# Mutational analysis of a nanobody designed against a Plesiomonas OmpA-like domain

The target is an OmpA-like domain-containing protein from Plesiomonas, possibly a single domain of it: MSSLVALPVSRALADVPVLFQVHEEVISRGYQMPIAGPYPAQVIPADCEQYLQHNQFDVLGVDPVHFAFNRSELNPRDQAIVRCVARVMQQSDLRVGLVGHTDSIGSAAFNQGLGMRRSQSTARSLLNNSAPASQIGPLRSAGESEPVATNSTAAGRAQNRRVQFVIE

The starting binder is a 120-residue nanobody (VHH): EVQLVESGGGVVQPGGSLRLSCAASGFTISSYTMYWYRQAAGIERELIASIYSEDFALYVDSVKGRFTISRDNSENTMYLQMNSLRAEDTGLYYCAAAEDESPRRSRYYWGQGTLVTVSS

The two are predicted to dock like this:
């Protein structure tokens, strides 16, 4: 499946069908996906648009939730994000996985566990907001291995202490 | 090599009980999200239970209160205790494990299935 290498990147946004990219990914992963057209966009409630938006391929993007140092309890400010994700899950067949992340403080083994506890805590919050249990996908941890900001500053470390929502 | 092997299926009368086992090799079950699925004839395979830790398991409504997922890390084996069985529970029961290939992608491993038949 190497025929796409010939297409210019700038044409890909307008002229390359999203279905071709999705179809190739589905085949390589061994999972059945709809082939008849672009992914239908989920209906995003108006009061959730600050946390939820679709990317250029109509894949739902969700702001991550964050955690205090060495904690796995969800910050109260991020409950709105979880409520919004749960609302979209209730109105669709959307399946959502979770990936927990840490900053670089502590051992890699400890941070692998902390990331998992963060994912589990976020899943519990989804359930408390009536997310369907059948739509919660794998809970994962990347530990400290996937920073999104520098670990050299307190602000960067705070950004790294997060759970990302993954649309399955 | 990752393998999942189900056992414990059989024929049981309505209201009866069965315990299914899913023996794992090639990985440590405590590190993975594990699942039970079932498939009735002519129907898509459906998720019925998930276990993320000894204290955190999820169930679909049709089995909640009747089925219990658990695991024994020392035996590297997951279980499904099925009580108050109904004819609608008849089907092939599969266990599955999710292996992360990346933070956004998982590969699923499946057992071969064990048949449960609920009939008088």

The site spans a target helix bearing Q120, A123, R124 and L127, a loop from I136 to P138, and a strand containing L139 and R140. The binder's CDR2 covers the helix, the loop and target L139, while its CDR3 makes largely polar contacts around target R140. Residues are numbered sequentially along each chain, not by an antibody scheme.

All structures and binding outcomes are computed, and none is measured. Mutations always refer to the binder. Each variant is compared with its parent, the best design so far, and is carried forward only if predicted binding improves.

## 1. P103->S + S106->K

The P103->S + S106->K variant's predicted affinity sinks below the parent's. In the parent's CDR3, P103 rests against target E146 and hydrogen-bonds through its backbone to target R140, which S106 also engages. The variant has no reliable pose. Serine may loosen the loop and lysine may repel the arginine, but the two effects cannot be separated.

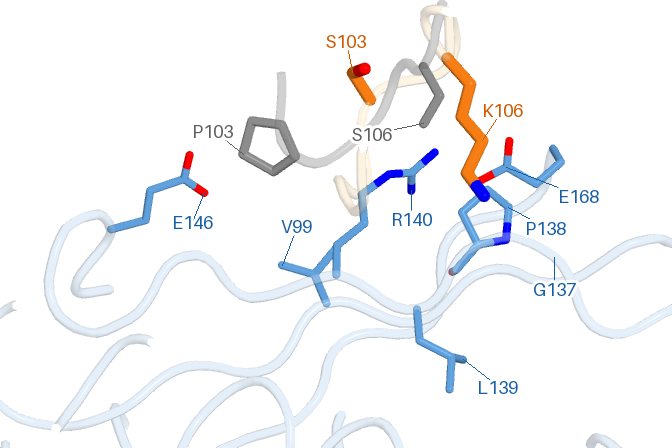
P103->S + S106->K is laid onto the parent's pose, with old side chains gray, new ones orange and target residues, including R140 and E146, blue. Each close-up shows one of several predicted models, with close polar atoms joined by dashes; some don't hold up in repeat predictions, and the text doesn't count them.

## 2. D100->T

The D100->T change is predicted to be roughly neutral for binding. In CDR3, D100 forms a salt bridge with target R140. With threonine the pose shifts: T100 lies against target M116 and forms a backbone-to-backbone hydrogen bond with target S141, while binder Y108 settles onto target P138. These gains plausibly offset the lost charge pair. The parent keeps D100.

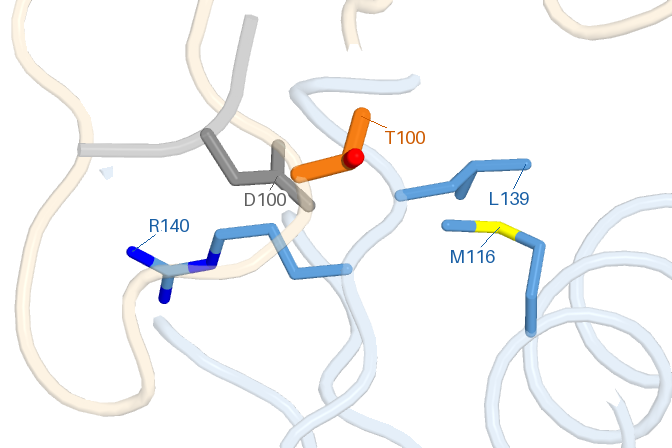
D100->T is shown with target M116, L139 and R140.

## 3. Y52->T + S53->M

Modeling suggests that Y52->T + S53->M loosens binding. In CDR2, Y52 lies against target L139 and hydrogen-bonds to the backbone of target I136 and G137, whereas S53 only grazes target Q120. The variant cannot be placed with confidence. Threonine is probably too short to replace tyrosine, although the bulkier methionine may also contribute.

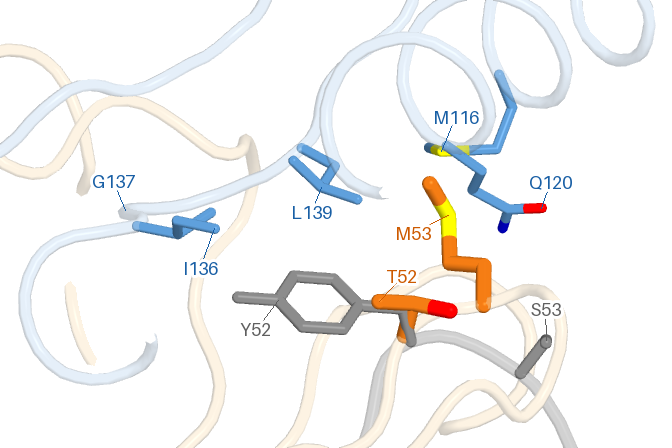
Y52->T + S53->M is laid onto the parent's pose beside target Q120, I136, G137 and L139.

## 4. S106->G + Y108->D

Applied to the parent, S106->G + Y108->D is predicted to disfavor binding. These CDR3 mutations remove the hydroxyl that bonds to target R140 and put a charge in place of a ring that skims target R95 and P138. Either could matter, and the resulting pose is too uncertain to tell which.

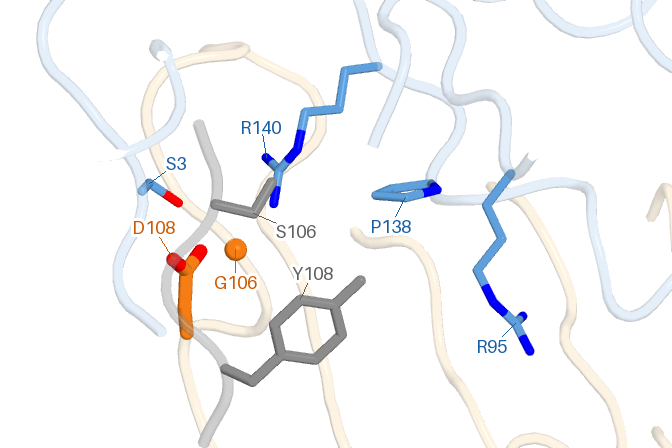
S106->G + Y108->D is shown with target R95, P138 and R140.

## 5. P103->E + Y108->I

The sequence containing P103->E + Y108->I is expected to bind more loosely. Glutamate replaces a rigid proline next to target E146, where like charges may repel, and isoleucine removes the aromatic ring near target P138. No dependable complex emerges to support either explanation.

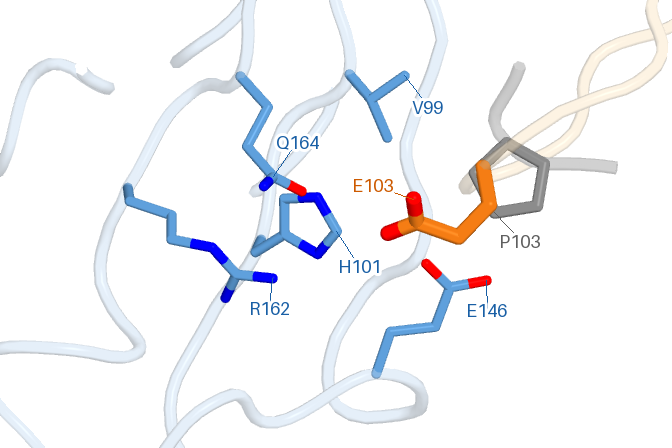
P103->E is laid onto the parent's pose near target V99, E146 and R162.

## 6. A98->N

With A98->N, the binder is predicted to bind less strongly. A98, at the start of CDR3, makes only glancing contact with target P138, and the variant's placement is unresolved. A larger, polar side chain may fit poorly at the loop's base, but the contacts alone do not explain the loss.

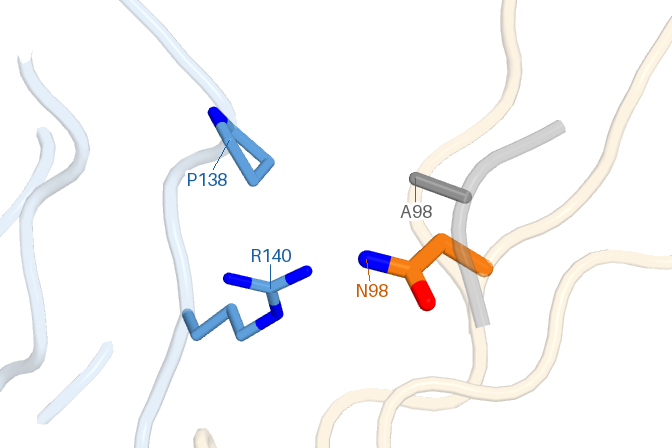
A98->N is shown with target P138 and R140.

## 7. D100->N + S106->N

The D100->N + S106->N variant's computed affinity falls below the parent's. Both original side chains engage target R140, by a salt bridge and a hydrogen bond respectively, and the variant finds no well-defined pose. Since variant 2 tolerates losing the charge at position 100, neutralization alone seems an insufficient explanation. Asparagine may fit poorly at either position.

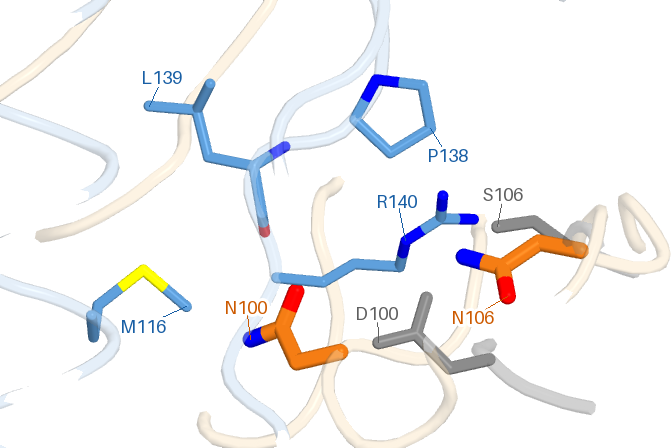
D100->N + S106->N is shown with target M116, P138, L139 and R140.

## 8. P103->R + Y108->M

The P103->R + Y108->M change hurts predicted binding. Arginine could in principle pair with target E146, which P103 touches, yet no credible pose results. Serine, glutamate and arginine at 103 all accompany losses, which would fit a need for proline's shape more than for any charge. Each comes with another mutation, however, here the loss of the ring near target P138.

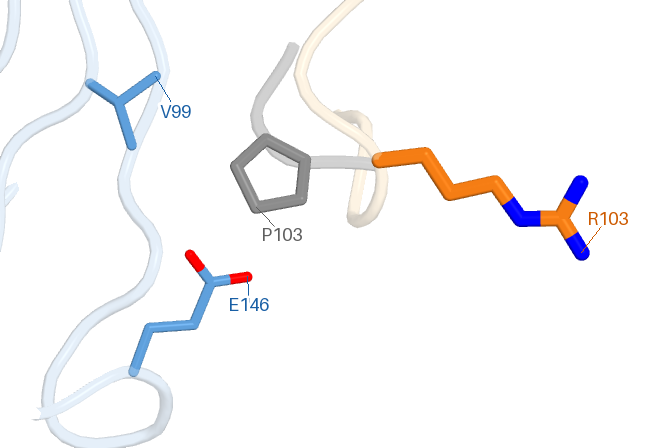
P103->R is laid onto the parent's pose beside target V99 and E146.

## 9. F56->R

Modeling indicates that F56->R weakens binding. F56 in CDR2 nestles among target Q120, A123, R124 and L139, spanning helix and strand. The arginine variant has no trustworthy placement. A flat, nonpolar ring probably suits this patch better than a flexible positive side chain, particularly beside target R124.

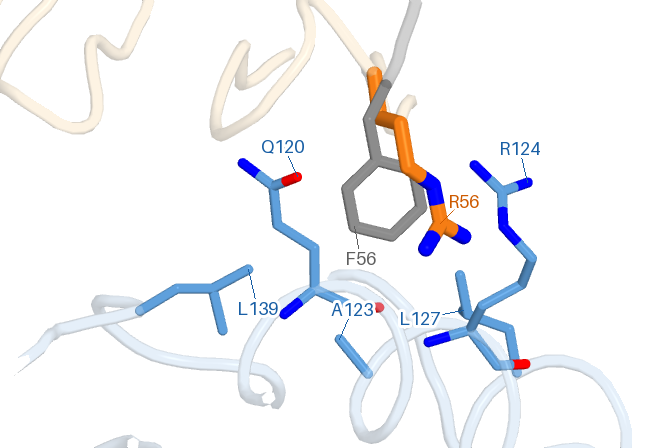
F56->R is laid onto the parent's pose among target Q120, A123, R124, L127 and L139.

## 10. Y59->N + S106->E

Introduced into the parent, Y59->N + S106->E disfavors binding in the prediction. Y59 in CDR2 only brushes target A133, while S106 hydrogen-bonds to target R140. Glutamate could complement that arginine, but the pose is too uncertain to establish a salt bridge, and the loss cannot be assigned to either mutation.

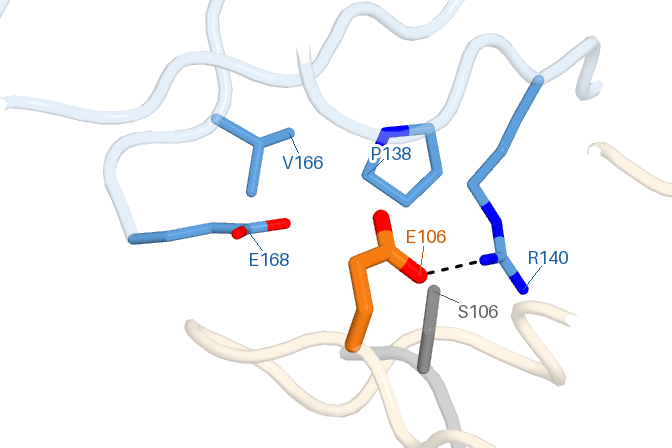
S106->E is shown with target P138, R140, V166 and E168.

## 11. R105->G + Y108->K

The sequence containing R105->G + Y108->K is predicted to hold the target more loosely. Glycine removes the CDR3 side chain that forms a salt bridge with target E25, and lysine brings a positive charge to a position near target R95. Both are plausible costs, though the variant's own contacts remain undetermined.

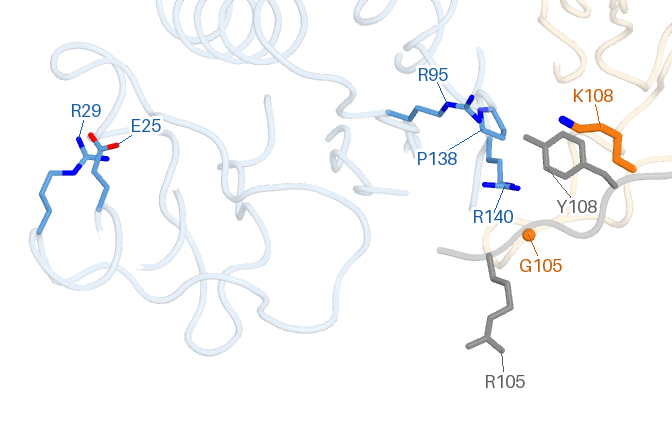
R105->G + Y108->K is shown with target E25, R95 and P138.

## 12. Y35->D

Carrying Y35->D, the binder is expected to bind less strongly. Y35 in CDR1 lightly contacts target R95, G137 and P138. Aspartate gives no convincing pose despite the nearby arginine, suggesting that its charge cannot substitute for the ring.

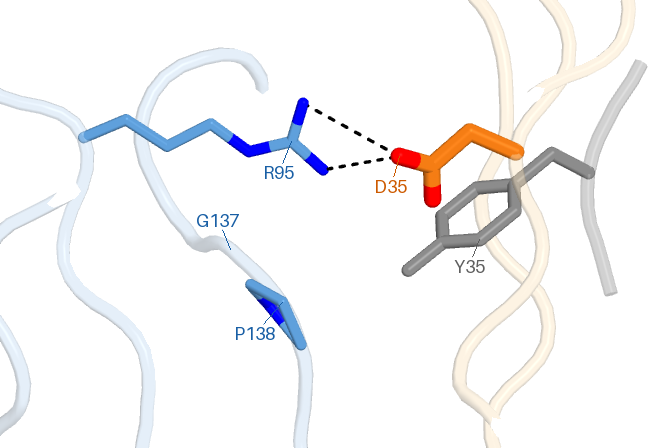
Y35->D is shown with target R95, G137 and P138.

## 13. Y35->I

The Y35->I variant's predicted affinity drops below the parent's. Its pose is also uncertain, so a hydrophobic replacement does not suffice. Tyrosine's faint target contacts hardly explain either result, and its ring may instead support the neighboring binder loops. The starting design remains the parent.

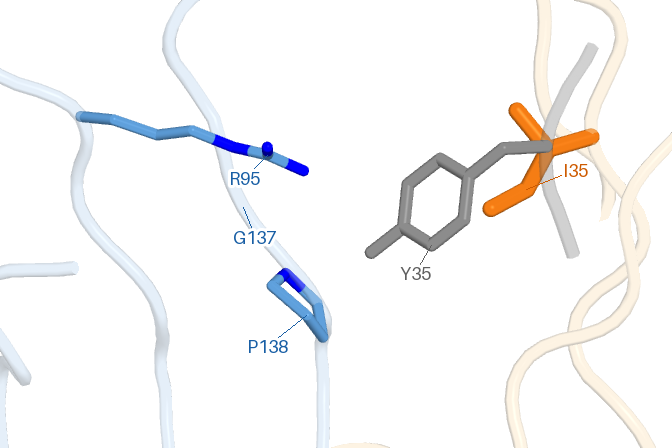
Y35->I is shown with target R95, G137 and P138.

## 14. E54->G + S102->G

The E54->G + S102->G change greatly helps predicted binding, and this variant becomes the parent. Position 54 in CDR2 has no persistent target contact before or after. In CDR3, S102 only grazes target R140, whereas the G102 backbone hydrogen-bonds to that arginine and to the backbone of target S141.

The pose also shifts. Binder Y52 gains contact with target M116 and a hydrogen bond to the backbone of target L139, and the backbone of binder S53 bonds to target Q120. Binder L58 leaves target L127, and binder S106 loses its bond to target R140. Glycine's small size and conformational freedom may let CDR3 approach the strand, but a contribution from E54->G cannot be excluded.

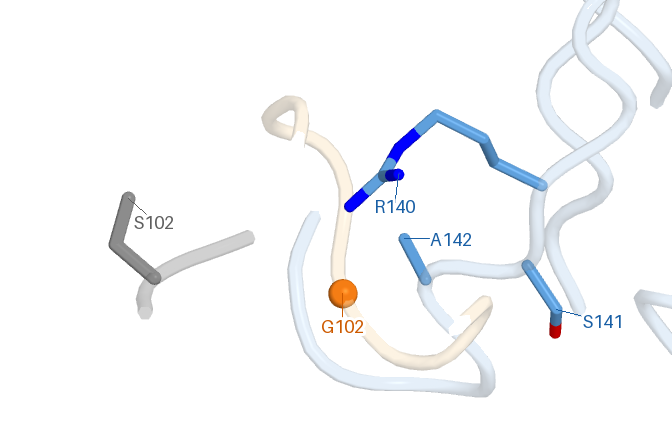
S102->G is shown with target R140, S141 and A142, with the old binder laid onto the new pose.

## 15. D100->T + E101->Q

Modeling suggests that D100->T + E101->Q sharply loosens binding, so the parent is kept. In its CDR3, D100 now contacts target M116 and pairs with the backbone of target S141, while E101 lies against target Q112 and bonds through its backbone to target R140. The variant cannot be positioned reliably. The neutral result of variant 2 casts suspicion on E101->Q, but that result comes from a different parent and may not transfer.

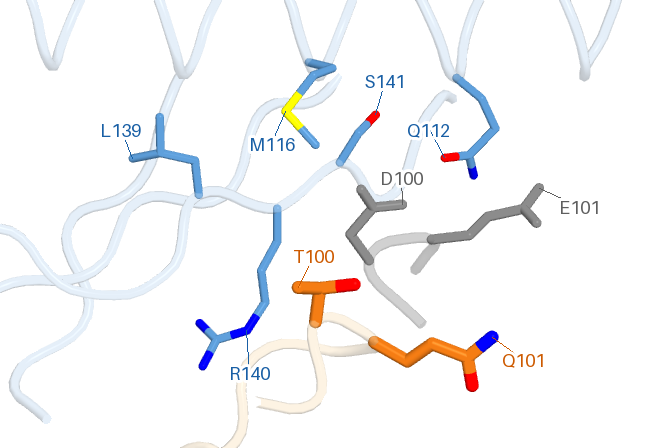
D100->T + E101->Q is shown with target Q112, M116, R140 and S141.

## 16. E99->D

Applied to the parent, E99->D is predicted to be about binding-neutral and is not retained. E99 in CDR3 makes marginal contact with target R140, and the shorter aspartate makes no lasting contact. The charge is preserved, and the extra reach of glutamate apparently adds little.

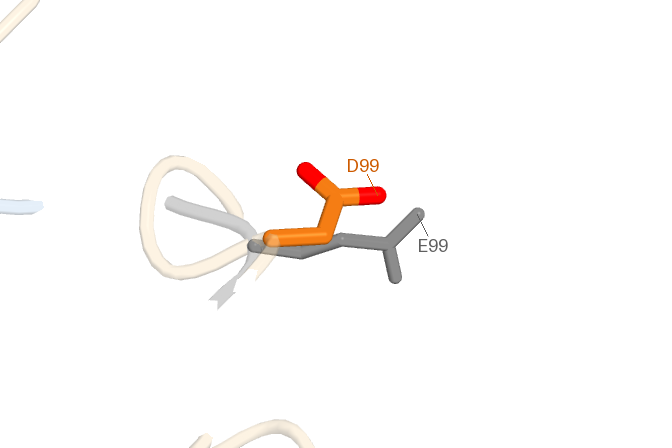
E99->D is shown, with no target residue close enough to draw.

## 17. T33->G

The sequence containing T33->G is predicted to bind far more tightly and becomes the parent. Neither threonine nor glycine at this CDR1 position contacts the target consistently. Elsewhere, binder L58 gains hydrophobic contact with target L127 and I136. The effect therefore appears indirect, perhaps because removing a branched side chain lets CDR2 settle closer to the target.

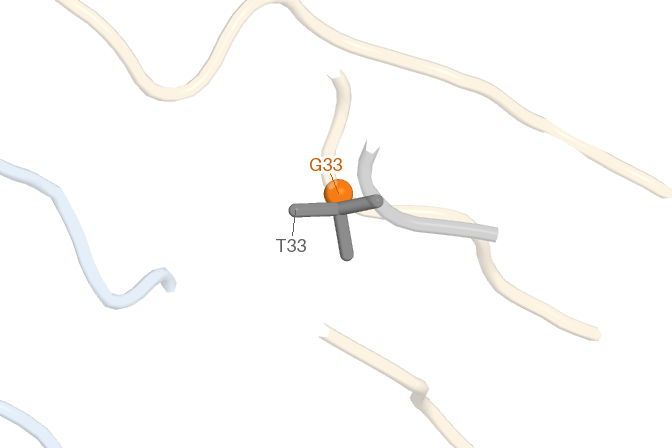
T33->G is shown, with no target residue near enough to include.

## 18. G102->E

With G102->E, the binder is expected to bind much less strongly, and glycine is kept. The G102 backbone bonds to target R140 and S141, whereas E102 merely brushes the arginine. The pose shifts, and binder E99 and E101 also lose their backbone hydrogen bonds to target R140. Since serine likewise makes little contact here, a side chain at 102 probably hinders the loop's close approach.

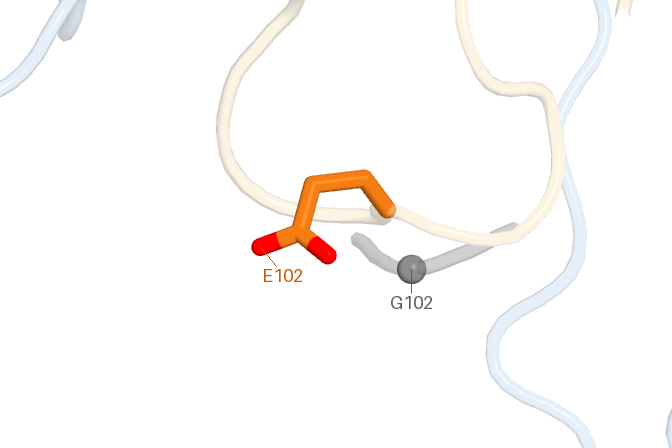
G102->E is shown with the old binder laid onto the new pose and no target residue close enough to draw.

## The final design and what the target favors

The best design carries T33->G + E54->G + S102->G. Its interface is modeled with confidence, and its predicted binding is far better than that of the starting design.

Its sequence is: EVQLVESGGGVVQPGGSLRLSCAASGFTISSYGMYWYRQAAGIERELIASIYSGDFALYVDSVKGRFTISRDNSENTMYLQMNSLRAEDTGLYYCAAAEDEGPRRSRYYWGQGTLVTVSS

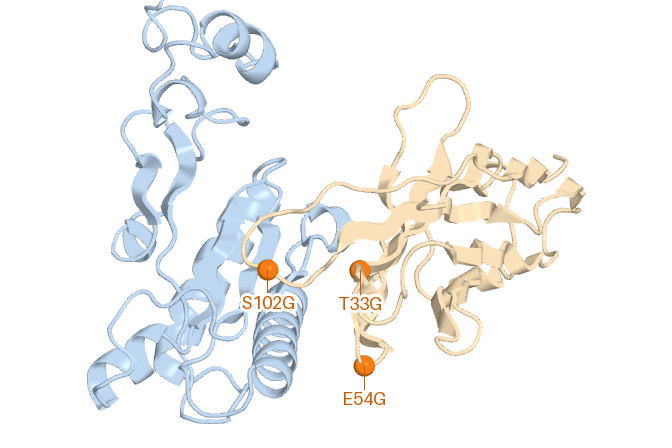
The final complex is shown with the target pale blue, the binder pale orange and side chains that differ from the start as orange spheres.

The predictions favor aromatic and aliphatic side chains in CDR2. Binder F56 covers target Q120, A123, R124 and L139, binder Y52 both touches target L139 and bonds to its backbone, and binder L58 meets target L127 and I136. Around them, the backbone of binder S53 bonds to target Q120, and framework V60 contacts target S134.

Along the target strand, they favor a CDR3 that binds through its main chain. Binder E99, E101, G102 and R104 offer backbone hydrogen bonds to target R140, while binder D100 and G102 pair with target S141. Binder P103 lies against target A142 and E146, and binder R105 supplies a positive charge for target E168. Glycine is favored at binder positions 102 and 33, while its value at 54 is never tested alone. Threonine at 100 and aspartate at 99 are each tolerated singly in an earlier parent.

The predictions argue against glutamate at binder position 102, arginine at 56, asparagine at 98, and aspartate or isoleucine at 35. Changes at 52, 53, 59, 101, 103, 105, 106 and 108 also call for caution, although the evidence there comes only from paired mutations.